# A nanobody against a metal ABC transporter ATPase

How does a protein grip a surface where charged and greasy side chains lie side by side? Covering a hydrophobic group usually pays, but covering a charge strips away water that something must replace. That is the problem on our target, a metal ABC transporter ATPase from Bacillaceae, at a site spanning a helix, a loop and a strand. Every structure and ranking here comes from computation, with no affinity measured.

Here is the target: MLSKVKQAIFMRRLEKMLSNYQINVMHYIPGRIRISSPYWTGNSKIIETLMPILKMEDKILSVRHTPETGTLLVEYDATPDVQSAQIEAWFELVQKVHNNVITKEVTHL

And here is the starting nanobody: QLQLVESGGGLVQAGGSMRLSCAASRNIGDFVSGWHRQAPGKQRELVAKIFDDRTNYADSVKGRFTISRDNTKNTVYLQMNSLKVEDTAVYYCAADDNLRDGDYWGQGTQVTVSS

Structure prediction before any mutation:
């Protein structure tokens, strides 16, 4: 019970951080995160950039993209405990990719 | 379709060096590429991976192995130095198509390190 409450508070903090990109945490348990964004539908430039970056991360075991729903399923090594700081760092990588891609598109418009 | 062909394996004395090559049938610049190995009776394990200018290594090989890629030749290399008997395994080249499920694998090349 306490771990579920702590997880919910942590997930709300992450969603607030990523709100500008409409990123929603659909489901979270240790070792498995399902997230979605309308920016991830199809094989967008954001997805083409993001997927190899995530797959190069040390503790990430797999990343699955569902183009039709704009969903990413991330499986990671939660043993020993993957700290919340590591998960926040992964979301910072996602944010940086979005910022870089969106900034380039605005500059060329 | 992507085909991967490993070469460079063989027998080497402990403390020696060996370079493996993996030739791809087409451009793999958009793939996470790497090497895995499987020793007898053990699960296949990641050795090294590369994408763009980023690399990642298993702890057991850090400082001894170096992965590199030449995109003009569609080739991934693994330089193995200070080889140990524990490095004896079949080495597999792999490429992960980031936009599709599934990996591409070579047939493997045997590396045997004798004491």
């Amino acid at each position: 019970m306490l771990s579920k409450v702590k997880q919910a508070i942590f997930m709300r903090r992450l969603e607030k951080m990523l709100s500008n990109y409409q990123i929603n945490v659909m489901h979270y348990i240790p070792g498995r995160i399902r997230i979605s964004s309308p920016y991830w539908t199809g094989n967008s430039k954001i997805i083409e950039t993001l997927m190899p970056i995530l797959k190069m991360e040390d503790k990430i075991l797999s990343v699955r993209h569902t183009p039709e729903t704009g969903t990413l399923l991330v499986e990671y090594d939660a043993t020993p405990d993957v700290q919340s700081a590591q998960i926040e760092a992964w979301f910072e990588l996602v944010q940086k990719v979005h910022n870089n891609v969106i900034t380039k598109e605005v500059t060329h418009l | 379709q992507l085909q991967l062909v490993e070469s460079g394996g063989g027998l080497v004395q402990a403390g020696g060096s060996m370079r493996l090559s993996c030739a791809a049938s087409r451009n793999i610049g958009d793939f996470v590429s790497g090497w895995h190995r499987q020793a007898p009776g053990k699960q296949r394990e990641l050795v090294a991976k590369i994408f763009d200018d980023r690399t990642n290594y298993a702890d057991s090989v850090k400082g001894r192995f170096t992965i590199s890629r030449d995109n003009t030749k569609n080739t991934v290399y693994l330089q193995m130095n200070s080889l140990k008997v524990e490095d004896t395994a079949v080495y597999y080249c792999a490429a992960d198509d980031n936009l599709r499920d599934g990996d591409y694998w070579g047939q493997g090349t045997q590396v045997t390190v004798s004491s």

Numbering runs sequentially along each chain, without an antibody scheme. Each design makes substitutions in the template, meaning the best nanobody so far. Our first template has no reliably predicted position on the target.

## CDR3, CDR2 and the target helix

We begin in CDR3 with N98L, which ranks lower. Neither version can be placed with confidence, so no contact explains the difference, and we keep the starting sequence.

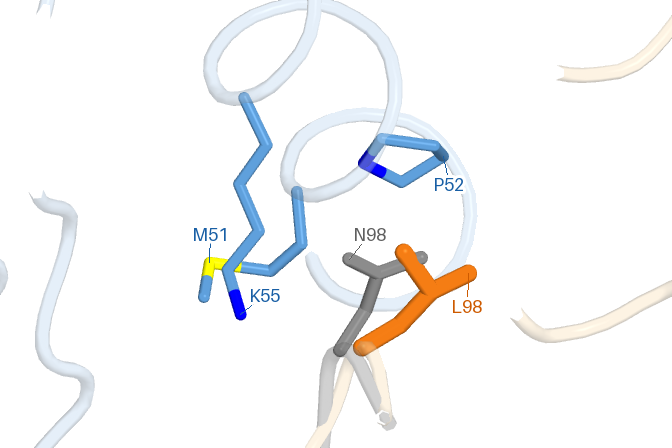
N98L, with the old side chain in gray, the new one in orange, and target M51, P52 and K55 in blue. In every panel, a dashed line is a polar contact in that particular model; the text follows the consensus of the predictions, so the two can differ.

Next, F51Y, D97Y and N98A together rank higher and become the template. Now we have a pose. In CDR2, Y51 rests against target P52 and M56. In CDR3, the backbone of Y97 hydrogen-bonds to target K55, while A98 grazes target M51, P52 and K55. We cannot divide the credit among the three.

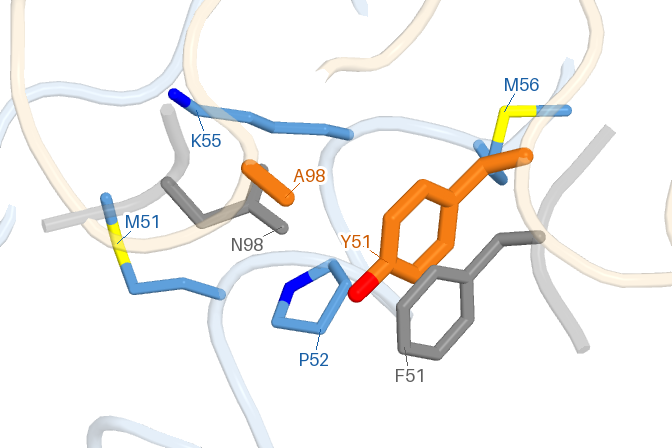
N98A and F51Y beside target M51, P52, K55 and M56.

L99S is predicted to strengthen binding greatly, and we carry it forward. The leucine lies against target E48 and P52. Serine gives up the proline, stays against E48 and hydrogen-bonds to its backbone. This spot on the helix seems to reward a small, well-placed hydroxyl over hydrophobic bulk.

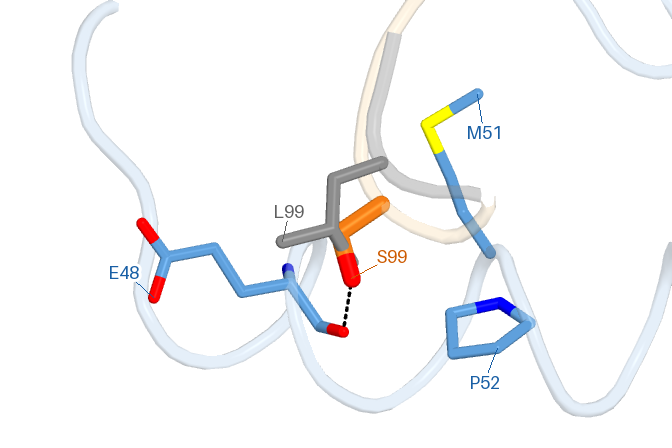
L99S with target E48, M51 and P52.

In CDR2, R54K leaves the ranking about level, so the template stands. Arginine leans on target M56, whereas lysine only brushes it, suggesting that this contact matters little.

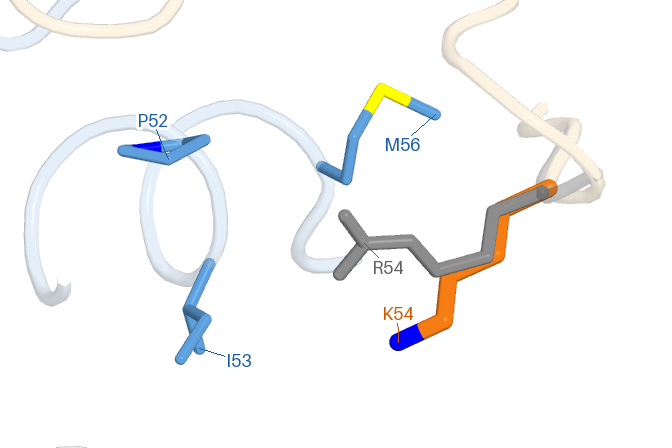
R54K near target P52, I53 and M56.

## Around the end of the helix

With K49S, Y57F and Y97F, the modelled interaction gets much weaker. No reliable pose remains. In the template, K49 lies against target M56 and hydrogen-bonds to the backbone of target K55, E57 and I60. Serine is probably too short to do this, although both tyrosines lose their hydroxyls in the same step.

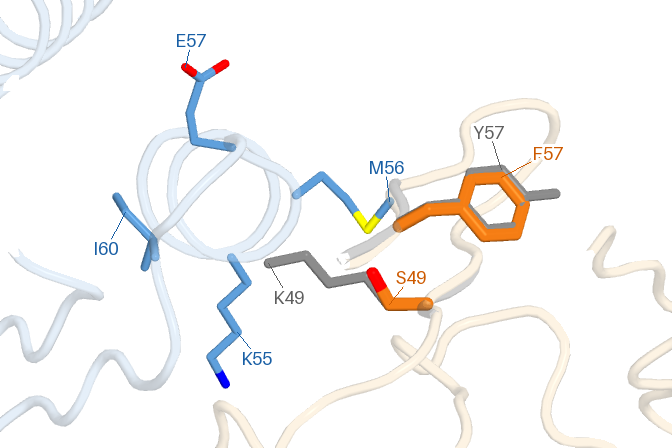
K49S and Y57F laid onto the earlier pose, with target K55, M56, E57 and I60.

R100L, in CDR3, ranks far lower. The arginine's backbone hydrogen-bonds to target K55, and the leucine variant cannot be placed reliably. Leucine has the same backbone atoms, though, so that contact does not explain the loss.

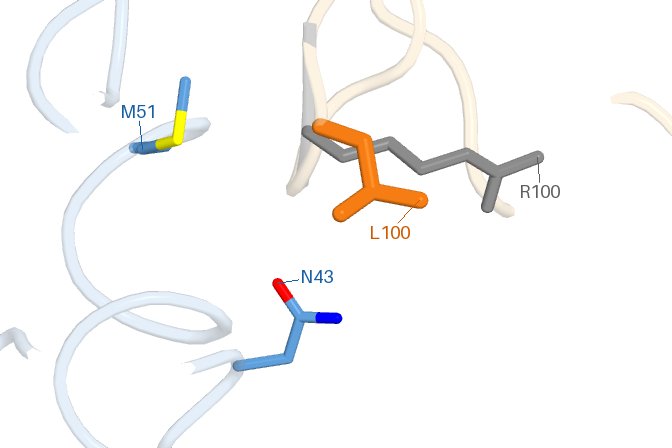
R100L with target N43 and M51.

Combining K49L, Y51V and Y57R is expected to reduce affinity sharply. Again the pose becomes uncertain. Leucine cannot donate the hydrogen bonds of K49, valine offers target P52 and M56 less surface than the Y51 ring, and arginine replaces a tyrosine that only skims target D58. Any of these could contribute.

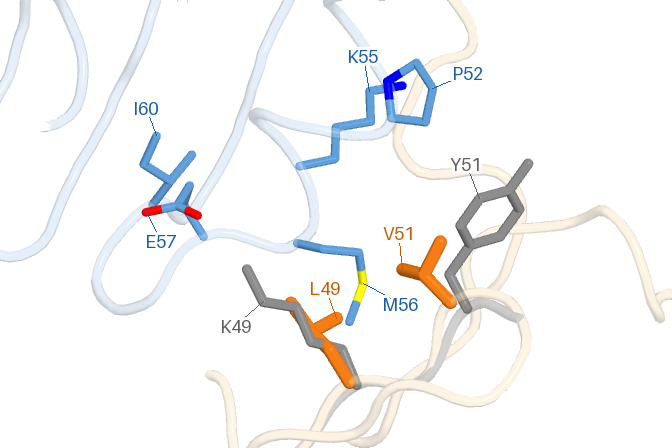
K49L and Y51V laid onto the earlier pose, with target P52, K55, M56, E57 and I60.

Now take D96R, R100E and D101N, all in CDR3. This design ranks far lower. D96 forms a salt bridge with target K55, which arginine exchanges for a hydrogen bond to the backbone of target L61. E100 keeps the backbone bond to target K55, and N101 adds packing against target H65. Losing the salt bridge is a plausible cause, but two charges reverse at once.

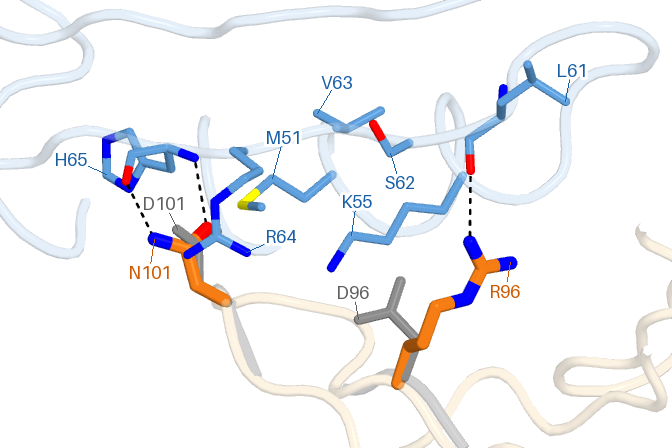
D101N and D96R with target M51, K55 and L61 through H65.

In CDR1, V32M is predicted to weaken binding greatly. Valine sits against target M56, and methionine reaches target K55 as well. Added contact is no guarantee of a better fit, and the longer side chain may crowd that lysine.

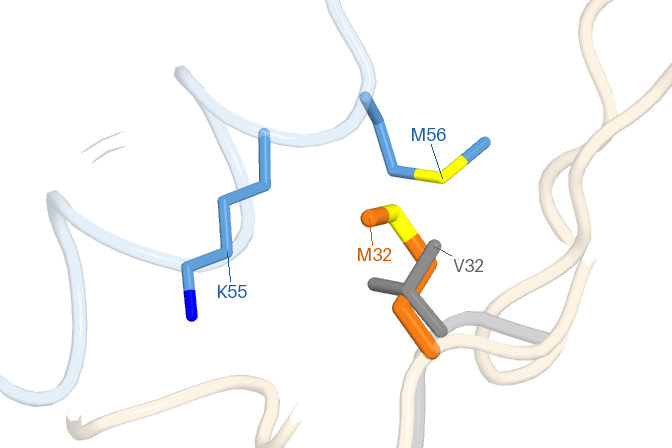
V32M beside target K55 and M56.

## The target loop and strand

N56H, in CDR2, is expected to hurt. Histidine keeps the asparagine's contact with target D58 and adds a hydrogen bond to it, but the nanobody's K49 loses its bond to the backbone of target I60. The local gain seems to cost something more valuable nearby.

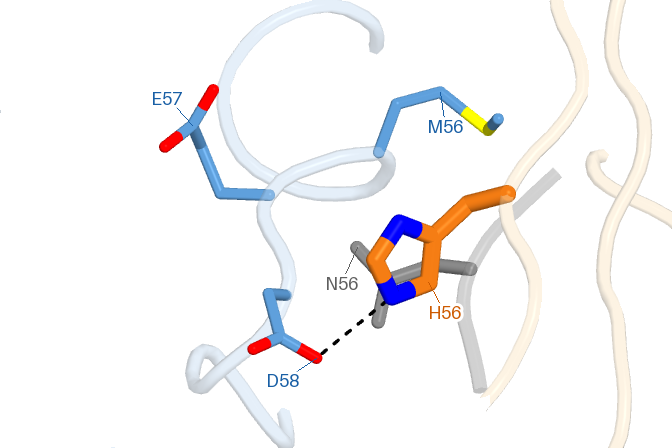
N56H with target M56, E57 and D58.

D101N alone ranks higher and joins the template. Like aspartate, asparagine lies against target R64 and hydrogen-bonds to the backbone of target H65, but it also packs against that histidine. A neutral amide may be easier to draw out of water here than a carboxylate. This also points to D96R, R100E or both as the trouble in the earlier combination.

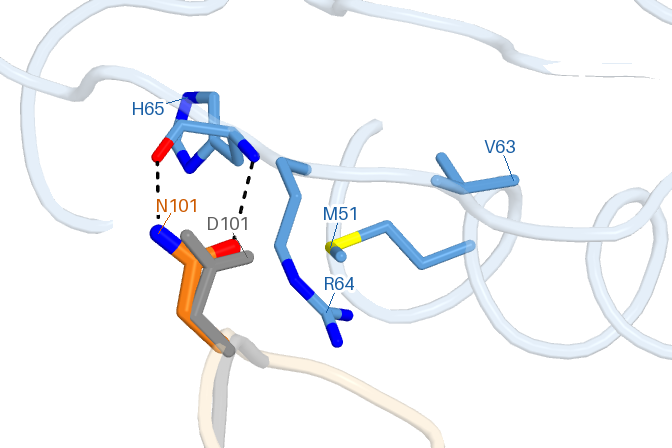
D101N with target M51, V63, R64 and H65.

With N56D, D96I and N101T, the modelled interaction gets far weaker. There is no dependable pose, so we reason from the template. Aspartate at 56 would face the like charge of target D58, isoleucine cannot form a salt bridge with target K55, and threonine may not reach the backbone of target H65.

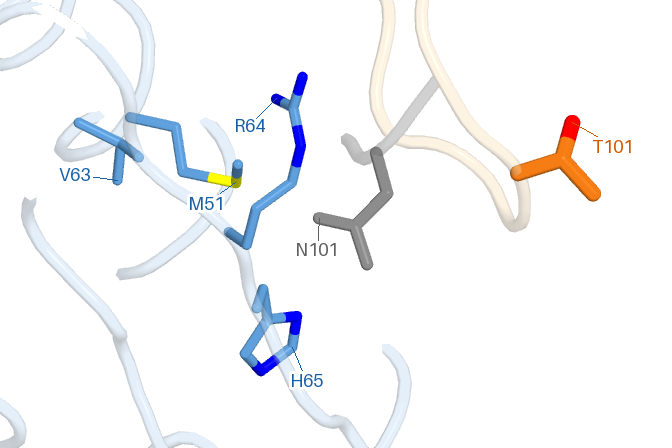
N101T laid onto the earlier pose, with target M51, V63, R64 and H65.

N56V makes little difference to the ranking and is not kept. Valine still meets target D58 and adds target M56, while the nanobody's V32 loses a contact with target K55 that it has in this template. Apparently position 56 need not be polar.

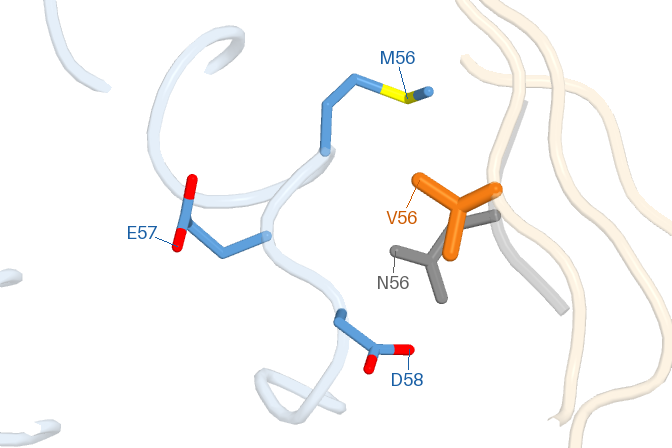
N56V beside target M56, E57 and D58.

## The helix face and its flanks

Back in CDR3, A98D is expected to hurt badly. Alanine lightly touches target M51, P52 and K55, whereas aspartate grazes target K55 and V63 in a shifted pose. The nanobody's V32 gains target P52, but S99 loses its hold on target E48 and R100 loses its backbone bond to target K55. A larger, charged group here seems to displace its neighbours.

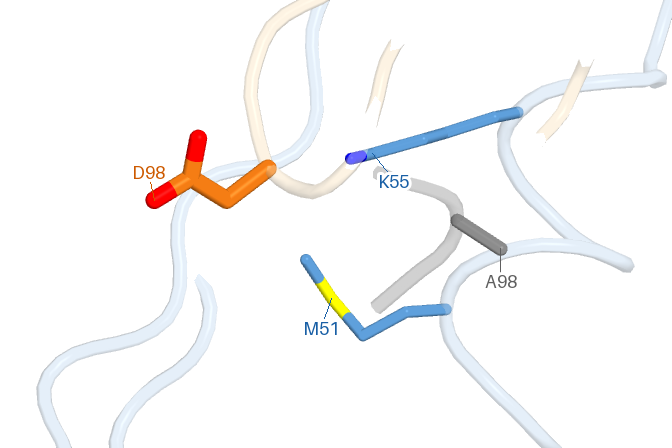
A98D, with the old binder laid onto the new pose, near target M51 and K55.

R54V ranks about the same, and the template stays. Here R54 both touches target M56 and forms a salt bridge with target E57. Valine keeps only the packing, while the nanobody's N56 gains a hydrogen bond to the backbone of target M56. Perhaps the bridge is worth little, or the new bond compensates.

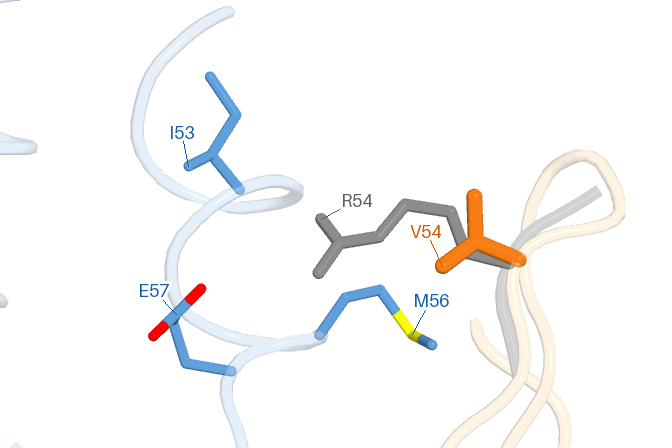
R54V with target I53, M56 and E57.

Together, K49R, Y97D and N101H are predicted to weaken binding severely. The nanobody has no trustworthy placement. Arginine keeps the charge of K49, but its broad, flat tip may fit poorly among the target's backbone carbonyls. The other substitutions, at positions touching target K55, R64 and H65, could equally be responsible.

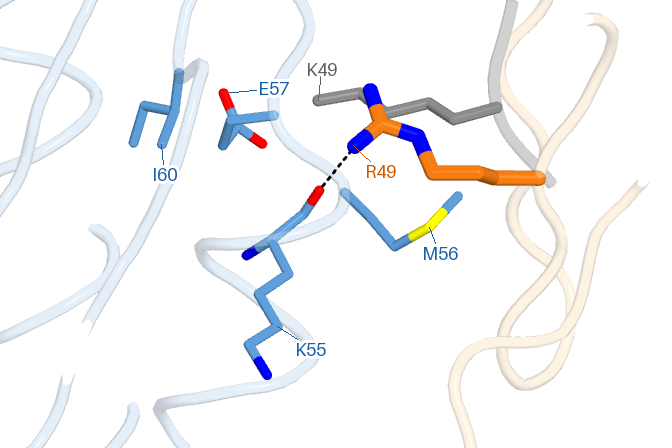
K49R with target K55, M56, E57 and I60.

The design with R54S, D96G and R100Q ranks far lower. Its pose is also uncertain. Glycine removes the carboxylate that pairs with target K55 and may loosen CDR3, while glutamine alters another partner of that lysine. Since position 54 tolerates other changes, those two are the likelier causes.

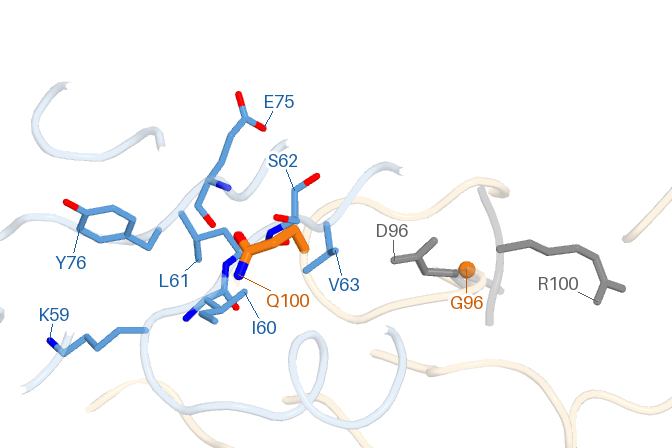
R100Q and D96G laid onto the earlier pose, with target K59 through V63, E75 and Y76.

R54K, tried on the current template, again ranks about level and is set aside. Lysine loses the salt bridge to target E57 and most of the contact with target M56, which supports the idea that neither contributes much.

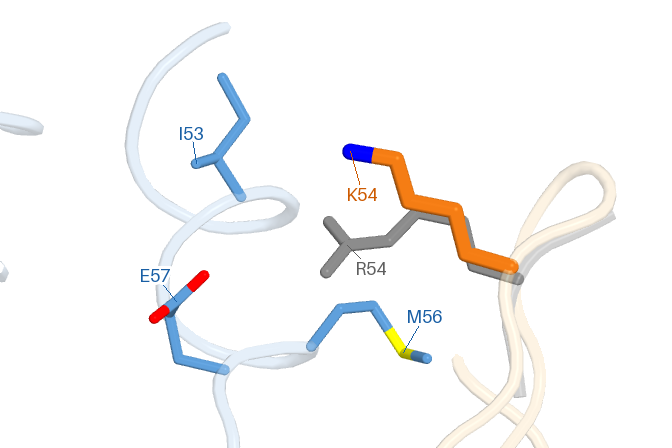
R54K beside target I53, M56 and E57.

Y57G, S99N and N101K are expected to reduce affinity greatly. Position 57 still just skims target D58. N99 touches target E48 without serine's hydrogen bond, K101 has no lasting contact where asparagine holds target R64 and H65, and R100 loses its bond to target K55. New contacts from N56 to the backbone of target M56, and from A98 to target P52, apparently cannot make up for this.

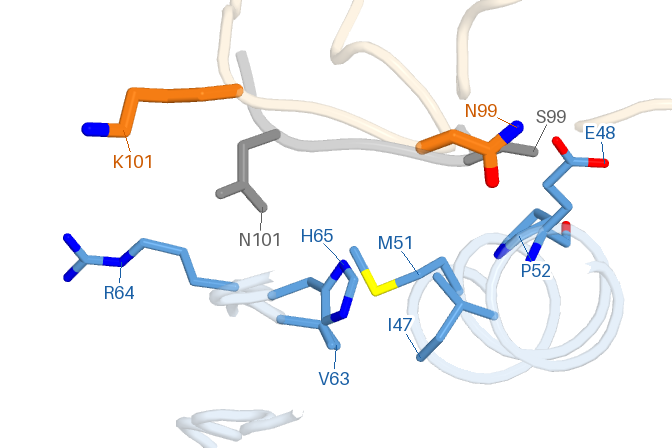
S99N and N101K with target I47, E48, M51, P52 and V63 through H65.

## What this target wants

The best design carries F51Y, D97Y, N98A, L99S and D101N. It ranks far higher than the start, and its interface is predicted with confidence.

Its sequence is: QLQLVESGGGLVQAGGSMRLSCAASRNIGDFVSGWHRQAPGKQRELVAKIYDDRTNYADSVKGRFTISRDNTKNTVYLQMNSLKVEDTAVYYCAADYASRNGDYWGQGTQVTVSS

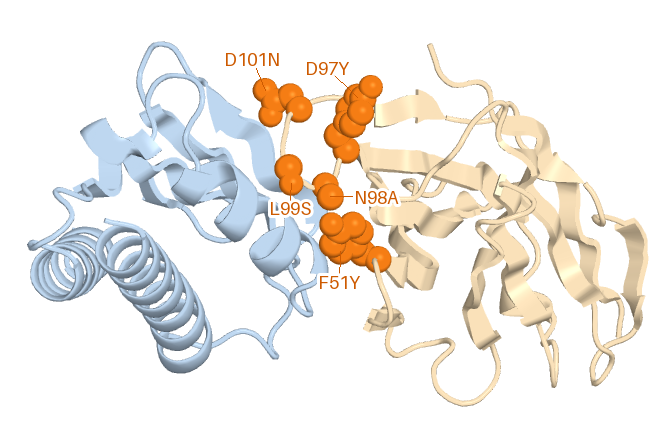
The final complex, with the target in pale blue, the binder in pale orange and side chains that differ from the start as orange spheres.

The predictions favor a binder built around target K55 and M56. The lysine takes a salt bridge from the nanobody's D96 and hydrogen bonds from the backbones of Y97 and R100. The methionine is covered by a compact V32 and an aromatic Y51, while the nanobody's K49 bonds to the target backbone where the helix ends. Every design that replaces K49 or D96 ranks far lower, although neither is changed alone.

On the flanks, the predictions favor small or neutral CDR3 side chains: alanine at 98, serine at 99 for the backbone of target E48, and asparagine at 101 against target R64 and H65. In the framework, L46 meets target L61 and D59 pairs with target K59, though neither is tested.

There is room for lysine or valine at binder position 54, and for valine at 56. The predictions argue against methionine at 32, histidine at 56, aspartate at 98 and leucine at 100, and they caution against gaining a new contact at the cost of an existing hydrogen bond to the target's backbone.